Designing a minibinder for a phage head-tail connector protein

The target is the phage gp6-like head-tail connector protein from Campylobacter.

Target sequence: MKLEILEGGDALFLTLDEVKSWLRVIGDEEDGLLKSLILAAEQFFENHTDRVLMPKKFRATFLNEAAILPKSPVIQISKPQNASVLWDRQTAQILGMTSGEVEFRAGYETIPQIIKIWALNKIASWYENRENVAVGTIVSKFDKSHIDVVLDQFKVRRF

Starting binder sequence: SKLKKFAKKFKFDEDNEEKINEQVDILIDAIKDYAKTRDITDFQELREDVGKDDLKELFKFVAKRLKKNGQKELLYGLMVITILLFNN

Computed backbone of the complex, before any changes:
Amino acid sequence: MKLEILEGGDALFLTLDEVKSWLRVIGDEEDGLLKSLILAAEQFFENHTDRVLMPKKFRATFLNEAAILPKSPVIQISKPQNASVLWDRQTAQILGMTSGEVEFRAGYETIPQIIKIWALNKIASWYENRENVAVGTIVSKFDKSHIDVVLDQFKVRRF
Amino acid sequence: SKLKKFAKKFKFDEDNEEKINEQVDILIDAIKDYAKTRDITDFQELREDVGKDDLKELFKFVAKRLKKNGQKELLYGLMVITILLFNN
Repeated sequence: MKLEILEGGDALFLTLDEVKSWLRVIGDEEDGLLKSLILAAEQFFENHTDRVLMPKKFRATFLNEAAILPKSPVIQISKPQNASVLWDRQTAQILGMTSGEVEFRAGYETIPQIIKIWALNKIASWYENRENVAVGTIVSKFDKSHIDVVLDQFKVRRF
Repeated sequence: SKLKKFAKKFKFDEDNEEKINEQVDILIDAIKDYAKTRDITDFQELREDVGKDDLKELFKFVAKRLKKNGQKELLYGLMVITILLFNN
């Protein structure tokens, strides 16, 4: 199975203003750092849960295999039209297909507030340790925190 | 990739400044590639092949060079990679 991103993936899922308000940061001197932390939180979420956060359009190409869409939550399937679909907790399989292309959108059209709050708390933790980065101890251990447990409810369950 | 070949021959020796500098150069190029692709796979493989402790030590040398040279964007990239590799 081959997967391509056709659209999306350029926008930040949190605005700089949201993050600055949460951290009580004034001014723009740290915008580069804050953008990097927002991107890290998005990648962390997607790695931890196997879910897509910001909506993207994908093309999956299947060859002699079950057409199980590898990204979720699935928002819509635009190709093939009128497909028979087996749904399981926002994951999808195209029935009657073992080879072909599927075009679909996946991600959260409205990001649950609990994910945003988790991300803000995660960014705050990383930001508090930023001095270790600034003095060249960037690889000092960042503690895995209890706040990540909240993400377990979003993890992909396999068919 | 370059990083995959590097990982198979990778050995951290804190007393060999010339080797460390070569390894830092390779890692900086990989950080630039990560910034373009956002694909962490090469670094994940490097972590598994080299080991966490040695990779963390080399990342300290990378961070020192990037900070000394005022390369803020690459330093932010290294920070993100560190978070994704070790803060899971």

All structures and rankings here are computed predictions, not laboratory measurements.

1. What happens with N87→K, in the binder's fifth helix? The variant ranks far worse than the starting design. N87 hydrogen-bonds to target K122 and the backbone of target F142, whereas the lysine variant cannot be placed reliably. A positive charge beside K122 may be repelled, besides disrupting those bonds.

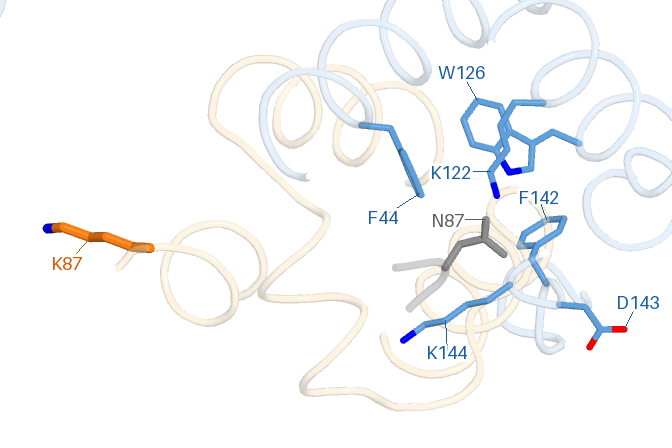
N87→K laid onto the earlier design's pose, with the old side chain gray, the new one orange and target residues, including K122 and F142, blue. Dashes in these pictures mark polar contacts in a single prediction; the text goes by what most predictions agree on, which may be fewer bonds.

2. How does L75→F/V80→A/T82→S, all in helix 5, fare? It outperforms the start by a wide margin in silico and becomes the running best. F75 lies against target E131 and A134, where leucine had no steady contact, and the smaller A80 only grazes target S36 and A40. Position 82 leaves target V139 and hydrogen-bonds to the backbone of A134. The binder shifts, bringing its K56 to target G136 and its K67 to target E131. Smaller side chains may let the helix settle differently, but no single substitution can take the credit.

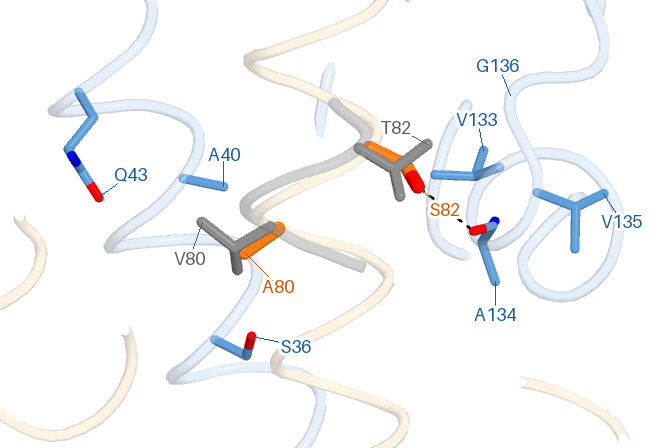
T82→S and V80→A, with target residues including S36, A40 and A134.

3. What does G77→S/N87→Q do in the same helix? It ranks better, and both substitutions are carried forward. Position 77 brushes target S36 either way. In the shifted pose, N87 only skims target F44 and K144, while Q87 hydrogen-bonds to target W126, which loses its bond to the backbone of binder N88. The longer amide may have a more suitable reach, though serine could also contribute by steadying the helix.

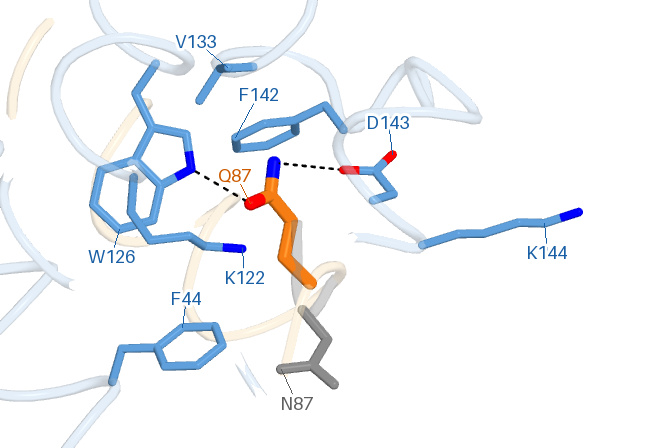
N87→Q, with target residues including F44, W126 and K144.

4. Where does A80→H leave the design? It ranks far below the running best. Alanine sits lightly by target S36 and A40; histidine presses against target L39 and A40, and binder Q87 loses its bond to target W126. The ring probably takes up room that the two helices need to approach each other.

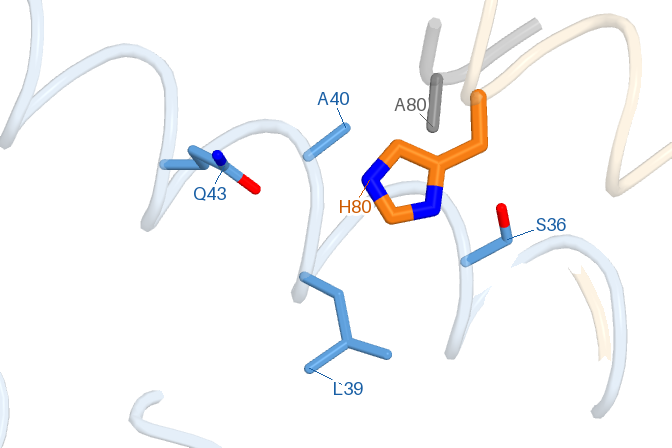
A80→H, with target S36, L39, A40 and Q43.

5. What comes of L58→I, in binder helix 4? The variant ranks better and becomes the running best. Neither side chain makes steady contact with the target, although binder N88 gains a hydrogen bond to target N47. A change in the binder's internal packing is possible, but the contacts do not establish the cause.

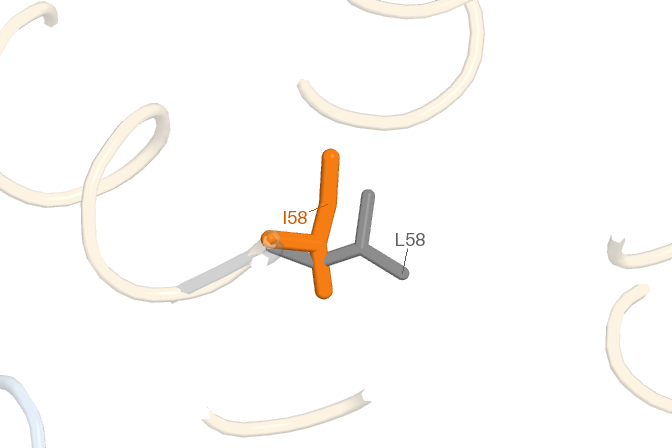
L58→I, with no target residue close enough to be drawn.

6. How does S82→A compare? It underperforms badly in silico. Alanine still rests on target A134 but has no hydroxyl to bond with its backbone. The bonds from binder Q87 to target W126 and binder N88 to target N47 also disappear. This single substitution suggests that the serine's hydrogen bond helps hold helix 5 in position.

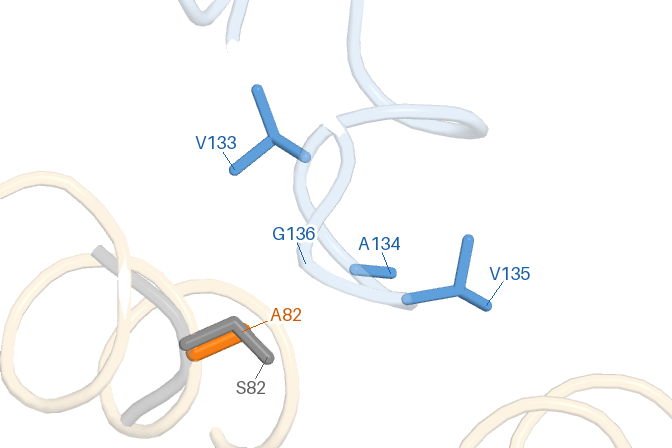
S82→A, with target V133, A134, V135 and G136.

7. What about K67→I/E73→D/A80→I, across helices 4 and 5? The combination ranks far worse. Isoleucine at 67 removes the salt bridge to target E131, and the shorter D73 gives up a faint contact with target G32. I80 leans more fully on target S36 and A40, while the backbone of binder Y76 loses its bond to S36. Lost charge pairing and crowding at 80 are both plausible causes.

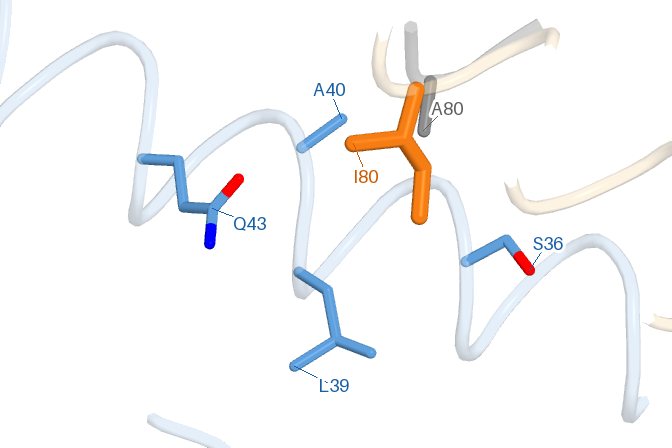
A80→I, with target S36, L39, A40 and Q43.

8. What is the effect of I40→L/Y76→W/L78→S? The design falls far below the running best. In helix 3, position 40 stays at the margin of the interface. In helix 5, W76 keeps tyrosine's contacts with target G32 and L33 but not the backbone bond to target S36, and S78 loses leucine's contact with target A134. Binder K56 also lets go of target G136. A bulkier ring or the loss of a nonpolar side chain could be responsible; this round cannot separate them.

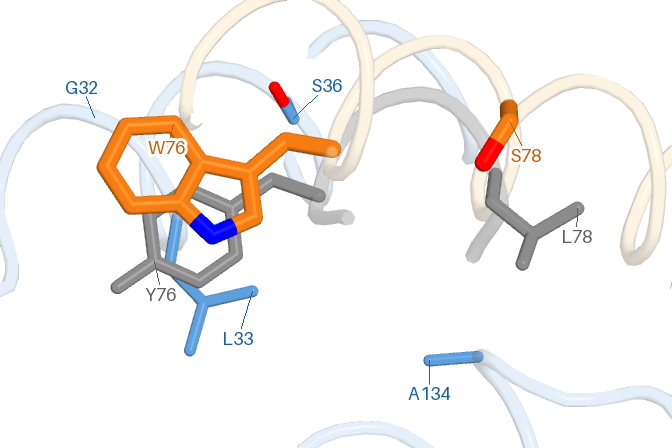
Y76→W and L78→S, with target G32, L33, S36 and A134.

9. How does the design respond to F59→L/Q87→R? It ranks far worse. Position 59, in helix 4, keeps a slight contact with target V135 and loses one with A134. Arginine at 87 lies against target F44 instead of bonding to target W126, and binder N88 loses its bond to target N47. Together with round 1, this suggests that positive charge suits position 87 poorly, though removing the F59 ring may also matter.

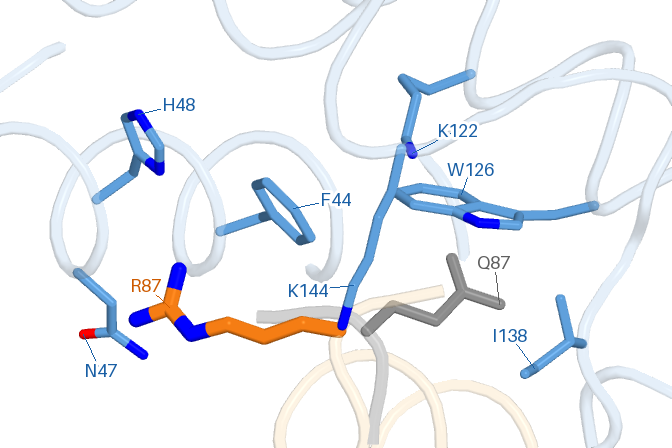
Q87→R, with target residues including F44, K122, W126 and K144.

10. What follows from M79→E, in the middle of helix 5? The variant heavily underperforms the running best in silico. Methionine nestles among target L33, R130, V133 and A134; with glutamate, the prediction finds no dependable arrangement. Burying a charge in this largely nonpolar patch is probably costly, even with R130 nearby.

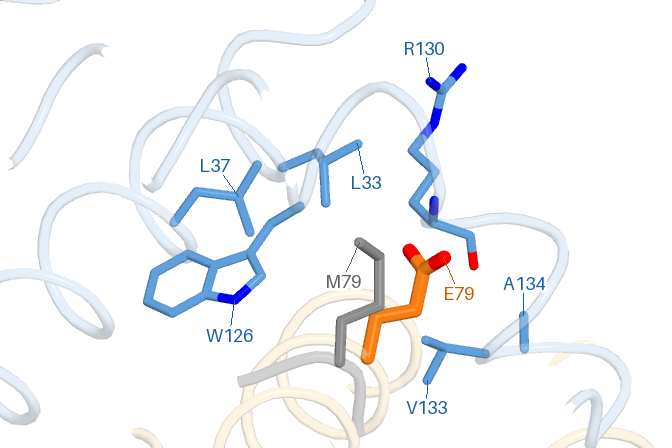
M79→E, with target residues including L33, R130, V133 and A134.

11. Where does F75→L/A80→F rank? Far worse than the running best. Beforehand, F75 spreads over target R130, E131 and A134, and A80 lightly meets target S36 and A40. The variant's placement is too uncertain to assign new contacts. It may both remove a useful ring at 75 and add one where space is short at 80.

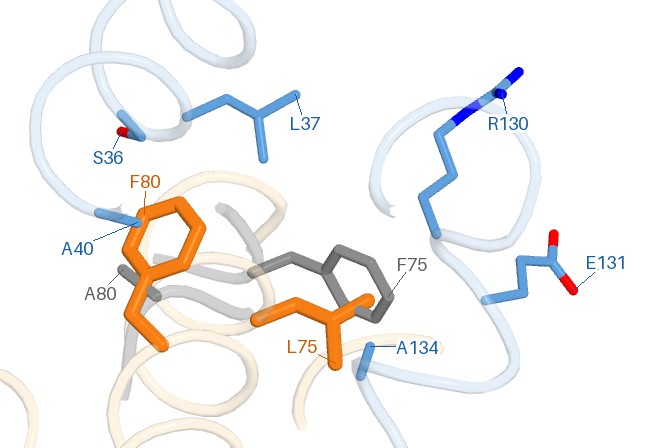
A80→F and F75→L, with target residues including S36, A40, R130 and E131.

12. What does I83→V, also in helix 5, bring? A far worse ranking. Isoleucine touches target A40, W126 and V133, whereas valine keeps W126 and exchanges the other two for target F44. Binder N88 also loses its bond to target N47. With one carbon fewer, valine probably fills this hydrophobic space less completely.

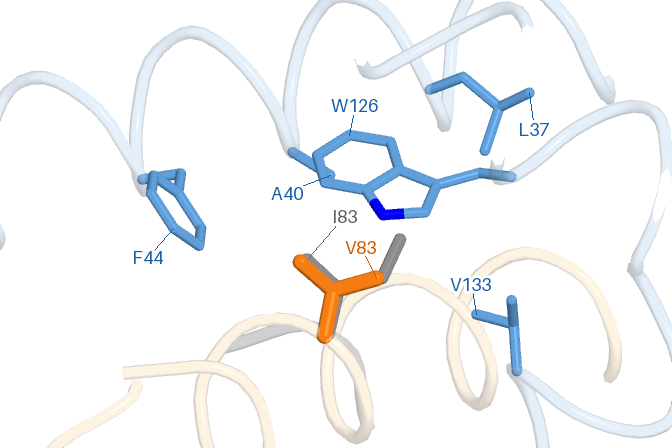
I83→V, with target L37, A40, F44, W126 and V133.

13. How does K56→A/M79→I perform? It underperforms by a large margin in silico. In helix 4, alanine cannot make lysine's hydrogen bond to the backbone of target G136 and only brushes target V135. I79 retains target A134 but loses L33, R130 and V133, suggesting that a branched side chain lacks methionine's reach. Either substitution could account for the drop.

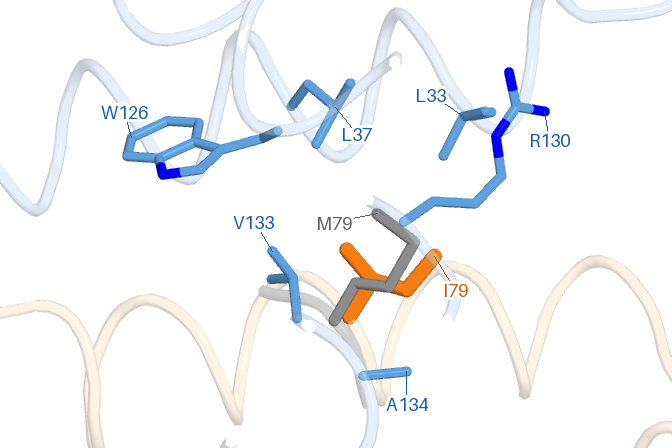
M79→I, with target residues including L33, R130, V133 and A134.

14. What does I40→L do alone? It ranks about the same, so the running best keeps I40. Both side chains just skim target Q43 and N47, which points to the other substitutions as the likelier trouble in round 8. The bond from binder N88 to target N47 and the contact of binder I83 with target A40 both vanish, so neither seems essential by itself.

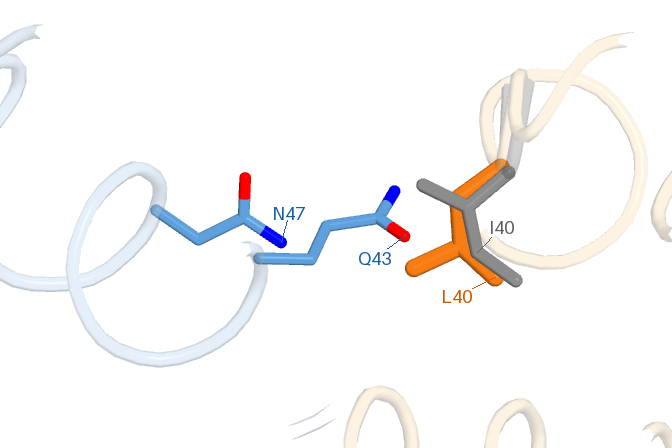
I40→L, with target Q43 and N47.

15. What results from F75→Y/I83→L? The pair ranks far worse. Y75 keeps target A134 but loses R130 and E131, while L83 keeps target W126 and V133 but loses A40. Binder K67 gives up its salt bridge to target E131, and binder K56 its bond to target G136. The added hydroxyl or the altered branching may displace the binder enough to loosen helix 4's contacts.

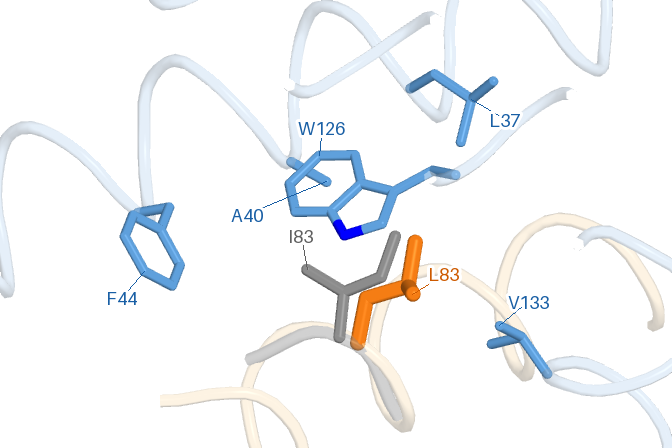
I83→L, with target L37, A40, F44, W126 and V133.

The best design overall comes from round 5 and carries L58→I/L75→F/G77→S/V80→A/T82→S/N87→Q. It ranks far better than the start, and its interface is predicted with confidence.

Final binder sequence: SKLKKFAKKFKFDEDNEEKINEQVDILIDAIKDYAKTRDITDFQELREDVGKDDLKEIFKFVAKRLKKNGQKELFYSLMAISILLFQN

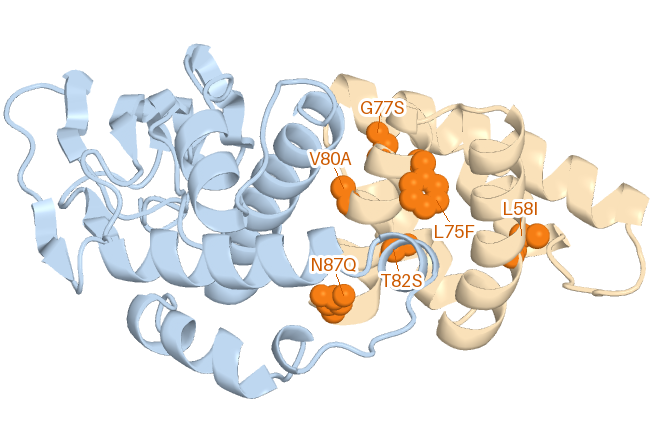
The whole final complex, with the target pale blue, the binder pale orange and side chains that differ from the start as orange spheres.

Against this target, the predictions favor a binder whose fifth helix carries closely fitted nonpolar side chains: phenylalanine at 75 against target R130, E131 and A134, flexible methionine at 79 reaching target L33 and V133, and isoleucine at 83 against target W126 and V133. They favor a small residue at 80, facing target S36 and A40. Binder Y76 and L78 extend this surface, although they, like F75, are tested only in combinations.

Around that core, the predictions favor well-placed polar groups: serine at 82 for the backbone of target A134, neutral glutamine at 87 for target W126, and lysines at 56 and 67 for the target's G136 backbone and E131 side chain. Of these, the serine has the most direct support. The predictions disfavor bulk at 80, negative charge at 79, positive charge at 87, a shorter side chain at 83 and removal of the hydroxyl at 82.